# Minibinder variants against an Alphaproteobacteria nucleotidyltransferase

The target was a nucleotidyltransferase from Alphaproteobacteria.

Target sequence: MSGIYQAPAMRAATGAFIESVLAAILPPVREVARDHGYAIAVHGSLARDIDLLACPWREDADPADELVKSIVVVIGSILGRCCQNGPVGIKPHGRRAYTLIHNGHIGEIDLSIMPIVTVEP

Starting binder: MSEEAREALREELLRVIAERGSMSEEEAIRRYGEILEKFGITDPDRLDELLDVLLAEDHPGYYEAINIIARAGIRLRRAQ

In silico complex, binder last:
Amino acid sequence: MSGIYQAPAMRAATGAFIESVLAAILPPVREVARDHGYAIAVHGSLARDIDLLACPWREDADPADELVKSIVVVIGSILGRCCQNGPVGIKPHGRRAYTLIHNGHIGEIDLSIMPIVTVEP
Amino acid sequence: MSEEAREALREELLRVIAERGSMSEEEAIRRYGEILEKFGITDPDRLDELLDVLLAEDHPGYYEAINIIARAGIRLRRAQ
């Protein structure tokens, strides 16, 4: 199997693949996230990786690890396999950064989850 | 939402970010809440759109802004 880089046509195919993967997973991922109390945004260039950000919408949003487990399951059901690669990154502002790898072999999913918030009555 | 509405929303969000250093956290929550009301950001689908608008351009302040927007949204829904 030839490498991803090798030729300009393969670079263009990589970009098209990433866009197709995003189109396939985003609606189901948004539905799962909504069930857990989160909205999902896409950011970044989408040149090689898919960058997603989850923002809590409900005060009783589920913990980040529970959300990630559900997202991994739904992406795996669409793309064949999906798992978390490495430990969660702890970032400023309470952001938790997860790296997910999937059966498509190209385009890690970088999932940032903003912290659960509390609001006084 | 329309292209014109998206641009207006972007301008309002960036204005609060630019002024953030001169306001308290409570004032920032209030300012974002007003934006949410003005643009009808009443459910997660509309929040997806707001976040897409905000994240279209890299900005050092947007993670803090998103944190505050989440708080503003929950407060607004409670008030109803």

All structures and binding outcomes were computed predictions, not laboratory measurements.

## Round 1: serine in place of Asp45, alanine in place of Leu51

In binder helix 3, Asp45 formed a salt bridge with target Arg34, and Leu51 rested on target Ala41. The two swaps seemed to leave predicted affinity intact. Ser45 only grazed Arg34 while Ala51 still reached Ala41, suggesting that this salt bridge was dispensable. The starting binder remained the template, the best design so far and the basis for further swaps.

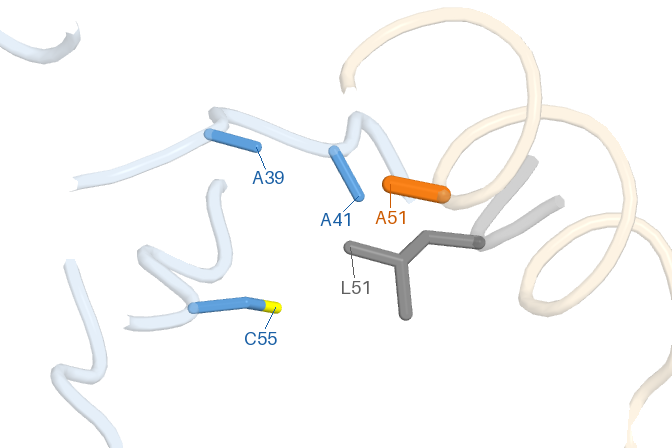
Alanine (orange) in place of binder Leu51 (gray), with target Ala39, Ala41 and Cys55 (blue). In every panel, a dashed line is a polar contact in that particular model; the text counts only contacts that most of the models share.

## Round 2: tryptophan in place of Ile74

Ile74, in binder helix 4, lay against target Arg58, Glu59 and Val119. The binder with tryptophan was predicted to underperform the template and was dropped. The ring kept those partners, but binder Tyr63, Ile66 and Arg78 lost contacts, so its bulk may have shifted the helix.

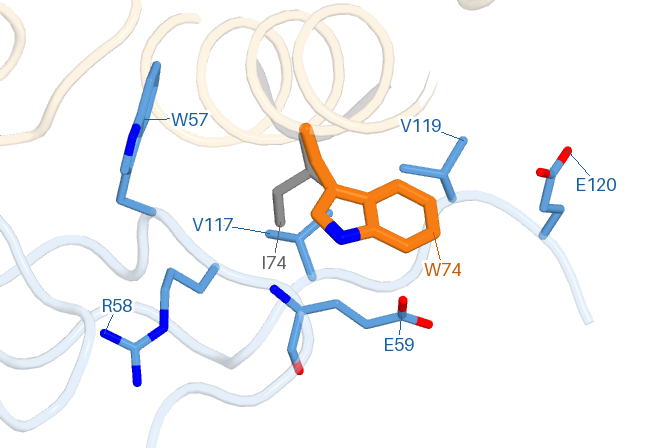
Tryptophan in place of Ile74, with target Arg58, Glu59 and Val119.

## Round 3: aspartate in place of Asn67, proline in place of Arg71

In binder helix 4, Asn67 brushed target His93, Met114, Pro115 and Val117, and Arg71 leaned on Val117. The variant's predicted binding was judged far worse than the template's, and it was discarded. It could not be placed reliably on the target. Proline may have disrupted the helix, although neither swap was tested alone.

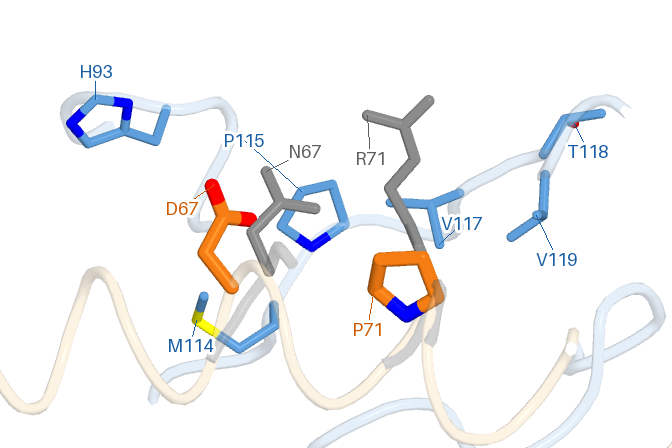
Aspartate and proline in place of Asn67 and Arg71, with target His93, Pro115 and Val117.

## Round 4: leucine in place of Arg78

Arg78, in binder helix 4, paired with target Glu59, touched Val119 and hydrogen-bonded to the target backbone at Val119 and Glu120. Leucine produced essentially unaltered binding in the prediction, and the template stood. Leu78 hardly reached Glu59 or Val119, so the arginine's polar bonds apparently added little, perhaps because water competed for them.

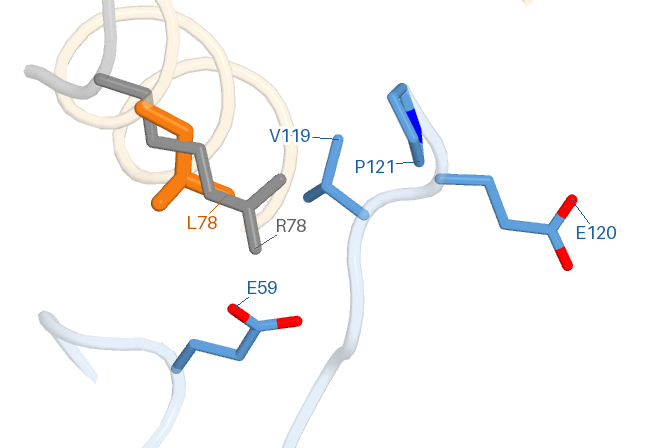
Leucine in place of Arg78, with target Glu59, Val119 and Glu120.

## Round 5: methionine in place of Pro44

Pro44, in binder helix 3, sat against target Arg34 and Trp57. Compared with the template, methionine was computed to be about equivalent and was not adopted. It kept both partners and added target Gly37, while binder Tyr63 lost target His93. Extra nonpolar reach appeared to bring no net benefit.

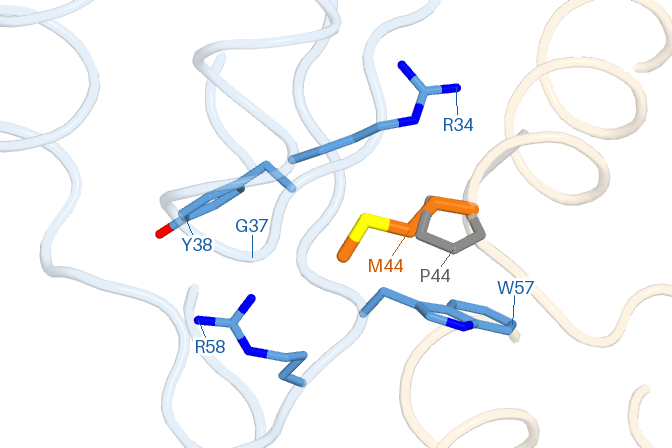
Methionine in place of Pro44, with target Arg34, Gly37 and Trp57.

## Round 6: glutamine in place of Glu64, leucine in place of Arg78

In binder helix 4, Glu64 contacted target His93, and Arg78 engaged target Glu59, Val119 and Glu120. The variant was expected to bind less strongly than the template and was set aside. Gln64 had no stable partner, and Leu78 only skimmed Glu59. Because the leucine alone had been tolerated, the decline probably arose from replacing Glu64, by itself or in combination.

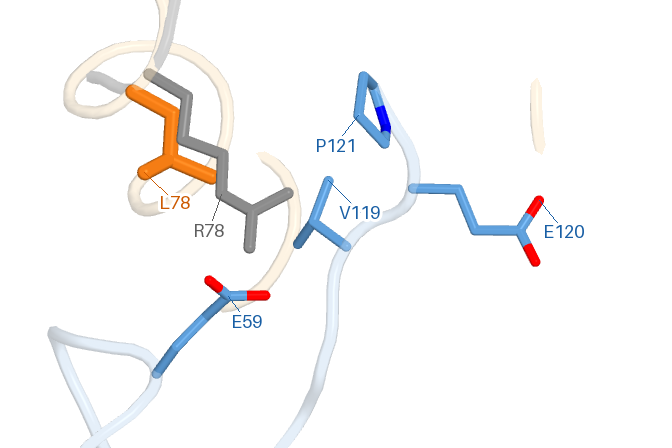
Leucine in place of Arg78, with target Glu59 and Val119.

## Round 7: glutamine in place of Pro44

Binder Pro44, which touched target Arg34 and Trp57, was swapped again. Glutamine seemed to preserve predicted affinity, leaving the template unchanged. It hydrogen-bonded to Trp57 and to the target backbone at Arg30 and Tyr38, but binder Asp48 lost its salt bridge to Arg34. Gains and losses may have cancelled.

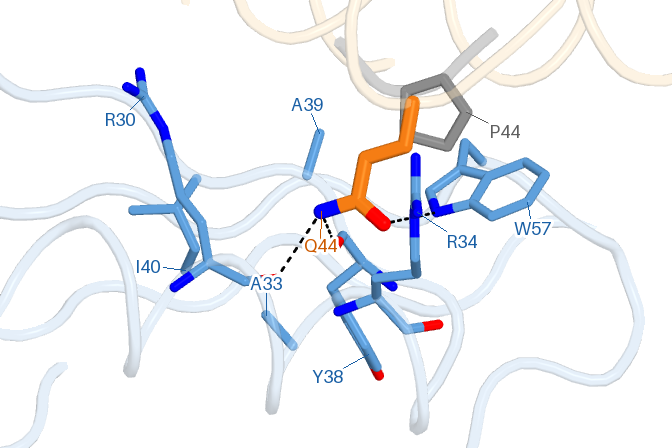
Glutamine in place of Pro44, with target Arg30, Tyr38 and Trp57.

## Round 8: alanine in place of Asp43, threonine in place of Arg75

Asp43, in a binder loop, grazed target Trp57, and Arg75 in helix 4 lay on target Val119. The binder with both swaps roughly matched the template in predicted binding and was not kept. Neither new residue held a steady contact, suggesting that both positions were peripheral.

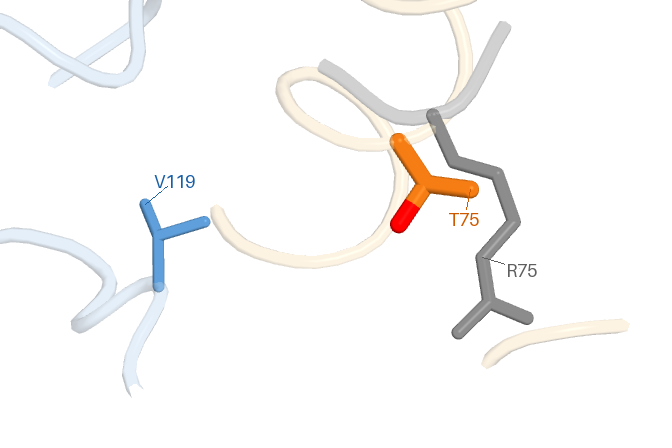
Threonine in place of Arg75, with target Val119.

## Round 9: asparagine in place of Arg78

Binder Arg78 linked target Glu59 with the target backbone at Val119 and Glu120. The asparagine variant's modelled binding was judged equivalent, so the template stayed. Asn78 made only a hydrogen bond to Glu59, again implying that a positive charge was optional here.

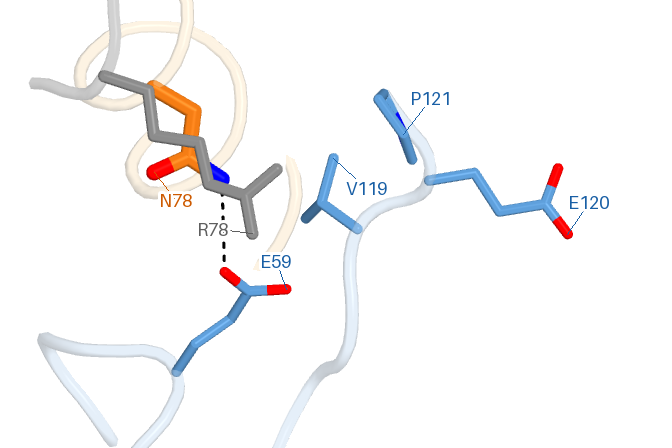
Asparagine in place of Arg78, with target Glu59, Val119 and Glu120.

## Round 10: lysine in place of Leu47, glutamine in place of Arg78

Leu47, in binder helix 3, nestled against target Ala39 and Trp57, while binder Arg78 paired with target Glu59. The swaps produced far weaker predicted binding and were rejected. No dependable binding arrangement emerged. Since position 78 had accepted other uncharged residues, lysine's charge in a nonpolar contact was the likelier cause, though it was not isolated.

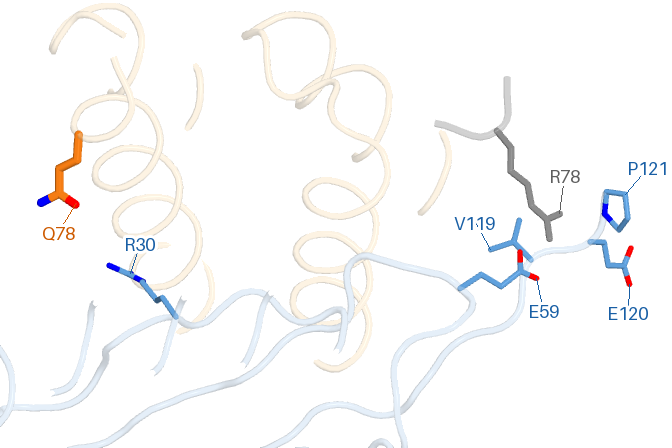
Glutamine in place of Arg78, overlaid on the template's pose, with target Glu59 and Val119.

## Round 11: phenylalanine in place of Gly73

Gly73, in binder helix 4, had no lasting contact with the target. Against the template, the variant's predicted binding was far stronger, and it became the new template. Phe73 packed against target Trp57. Binder Asn67 also gained contact with target Pro115 and a hydrogen bond to the His93 backbone, although binder Leu51 left target Ala41. The ring probably filled vacant space beside the tryptophan, and replacing glycine may have steadied the helix.

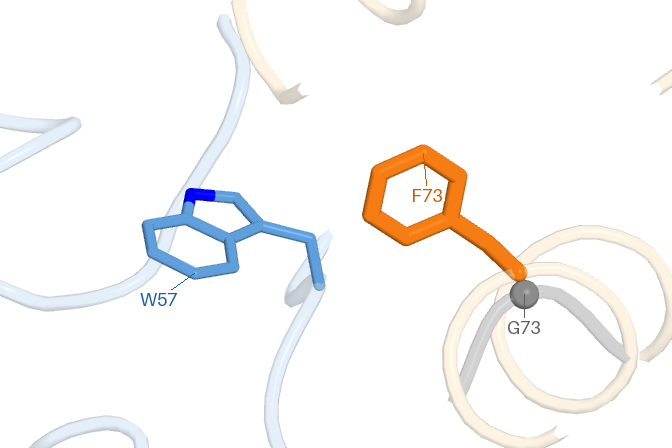
Phenylalanine in place of Gly73, with target Trp57.

## Round 12: glutamate in place of Arg78

Binder Arg78 still engaged target Glu59 and Val119. The glutamate variant was expected to bind less strongly than the template and was dropped. Glu78 sat close to the similarly charged Glu59, and binder Asn67 lost its new contacts. Repulsion would explain why an acid fared poorly where leucine and asparagine had been tolerated.

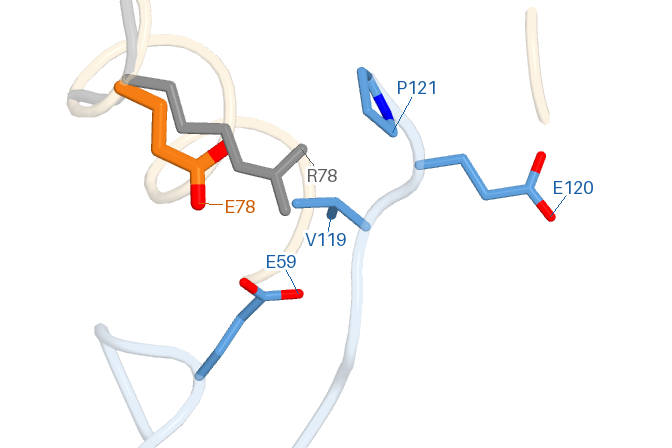
Glutamate in place of Arg78, with target Glu59 and Val119.

## Round 13: tyrosine in place of Asn67

Binder Asn67 hydrogen-bonded to the backbone of target His93 and touched Pro115. Tyrosine seemed to diminish predicted affinity sharply and was not retained. It lay on target Met114 and Val117 instead, and binder Tyr63 and Glu64 both lost His93. The ring was probably too large to let the helix settle against this target loop.

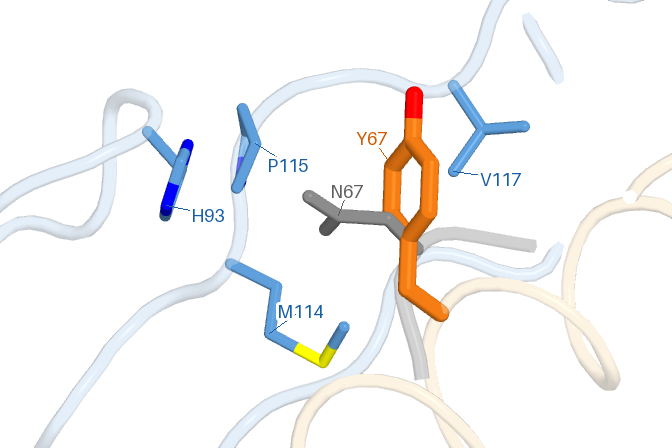
Tyrosine in place of Asn67, with target His93, Met114 and Val117.

## Round 14: aspartate in place of Ile74

Binder Ile74 contacted target Trp57, Arg58, Glu59 and Val119. The binder with aspartate fell far short of the template in the prediction and was discarded. Asp74 hydrogen-bonded to the Glu59 backbone but lost Val119 and brought its charge near the Glu59 side chain. Repulsion and lost nonpolar packing likely outweighed the new bond.

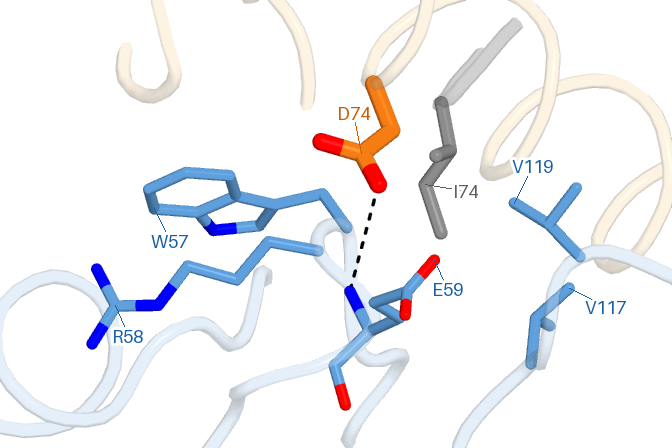
Aspartate in place of Ile74, with target Trp57, Glu59 and Val119.

## Round 15: threonine in place of Leu51

In this template, binder Leu51 rested on target Cys55. The threonine variant's computed binding was judged far worse, and the template stood. Thr51 touched target Ala41 instead. Smaller size alone hardly explained the drop, since alanine had been tolerated in round 1, albeit in another background. Threonine's polar, beta-branched side chain may have suited neither the nonpolar surface nor the helix.

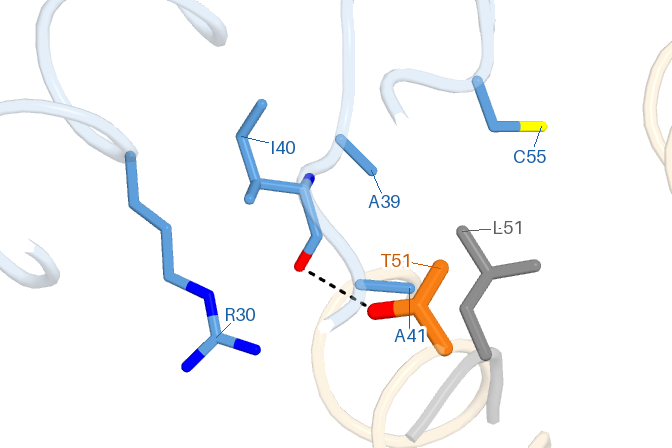
Threonine in place of Leu51, with target Ala41 and Cys55.

## Round 16: glutamate in place of Asp48

Asp48, in binder helix 3, formed salt bridges with target Arg30 and Arg34, touched Ala39 and hydrogen-bonded to the Ile40 backbone. Glutamate produced tighter predicted binding and entered the template. It kept both salt bridges without the backbone bond, while binder Leu51 regained target Ala41 and binder Asn67 lost target His93 and Pro115. The longer side chain may have eased the fit, but the contacts did not clearly explain the gain.

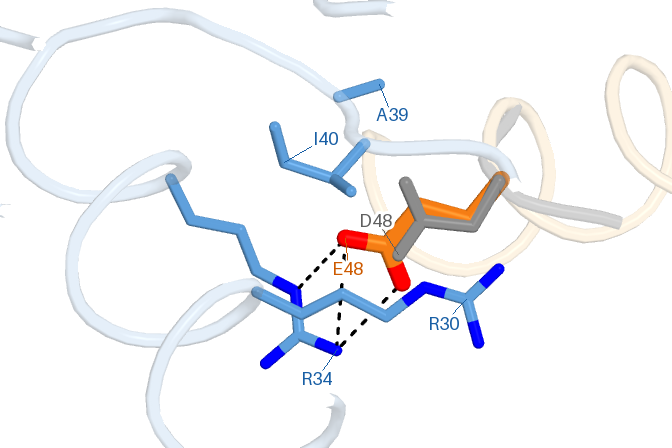
Glutamate in place of Asp48, with target Arg30, Arg34 and Ile40.

## Round 17: isoleucine in place of Glu48, methionine in place of Phe73

Binder Glu48 paired with target Arg30 and Arg34, and binder Phe73 lay against target Trp57. Relative to the template, the variant was predicted to be about equivalent and was not adopted. Ile48 lost the salt bridges but still touched target Arg30 and Ala39, Met73 kept Trp57, and binder Asn67 recovered its hydrogen bond. Packing may have mattered as much as charge, although the swaps could have offset each other.

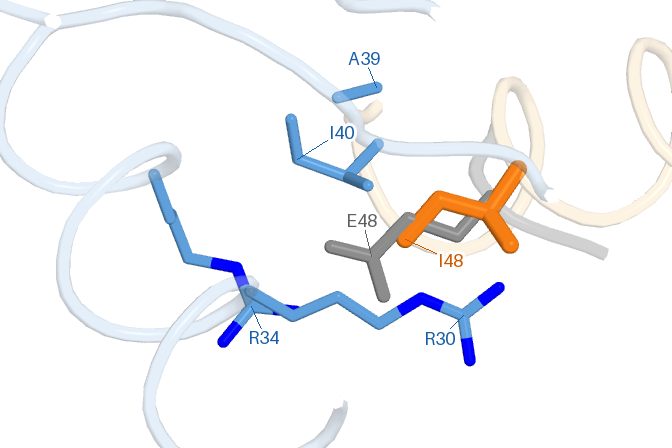
Isoleucine in place of Glu48, with target Arg30, Arg34 and Ala39.

## Round 18: glutamate in place of Asp52, lysine in place of Arg71

Asp52, in binder helix 3, formed a salt bridge with target Arg30, and binder Arg71 lay across target Val117 and Val119. The variant was expected to bind more strongly than the template, and both swaps were kept. Glu52 preserved the salt bridge, reached target Ala41 and Val42, and hydrogen-bonded to the Val42 backbone. Lys71 kept the arginine's partners, and binder Asn67 regained target His93 and Pro115. Glutamate's longer reach was a plausible cause, but neither swap could be credited separately.

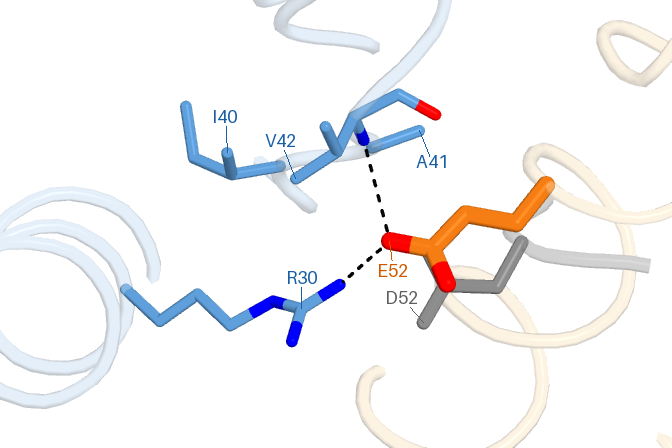
Glutamate in place of Asp52, with target Arg30, Ala41 and Val42.

## The combined swaps and the target's preferences

The best design came from round 18 and was predicted to bind far better than the start. It carried glutamate in place of both Asp48 and Asp52, lysine in place of Arg71 and phenylalanine in place of Gly73.

Final binder: MSEEAREALREELLRVIAERGSMSEEEAIRRYGEILEKFGITDPDRLEELLEVLLAEDHPGYYEAINIIAKAFIRLRRAQ

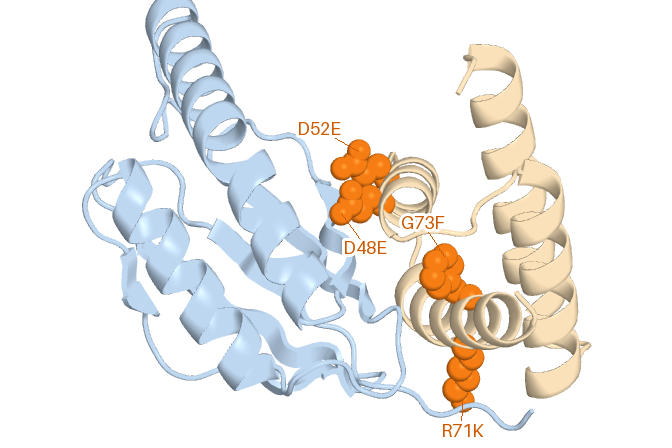
The final complex, with the target pale blue, the binder pale orange and the changed side chains as orange spheres.

The predictions favored an interface carried by binder helices 3 and 4. On helix 3, that meant glutamates at 48 and 52 facing target Arg30, and leucines at 47 and 51 over target Ala39, Ala41 and Cys55. On helix 4, it meant a large nonpolar residue at 73 against target Trp57, a medium-sized one at 74, and Glu64 and a compact hydrogen-bonding Asn67 beside target His93. Binder positions 43, 44, 45 and 75 tolerated the swaps tried, and salt bridges from 45, 48 and 78 could each be lost in some variant without evident cost.

The predictions disfavored acids at binder positions 74 and 78 near target Glu59, bulky rings at 67 and 74, and threonine at 51. Lysine at 47 and proline at 71 also looked best avoided, though each was seen only alongside another swap.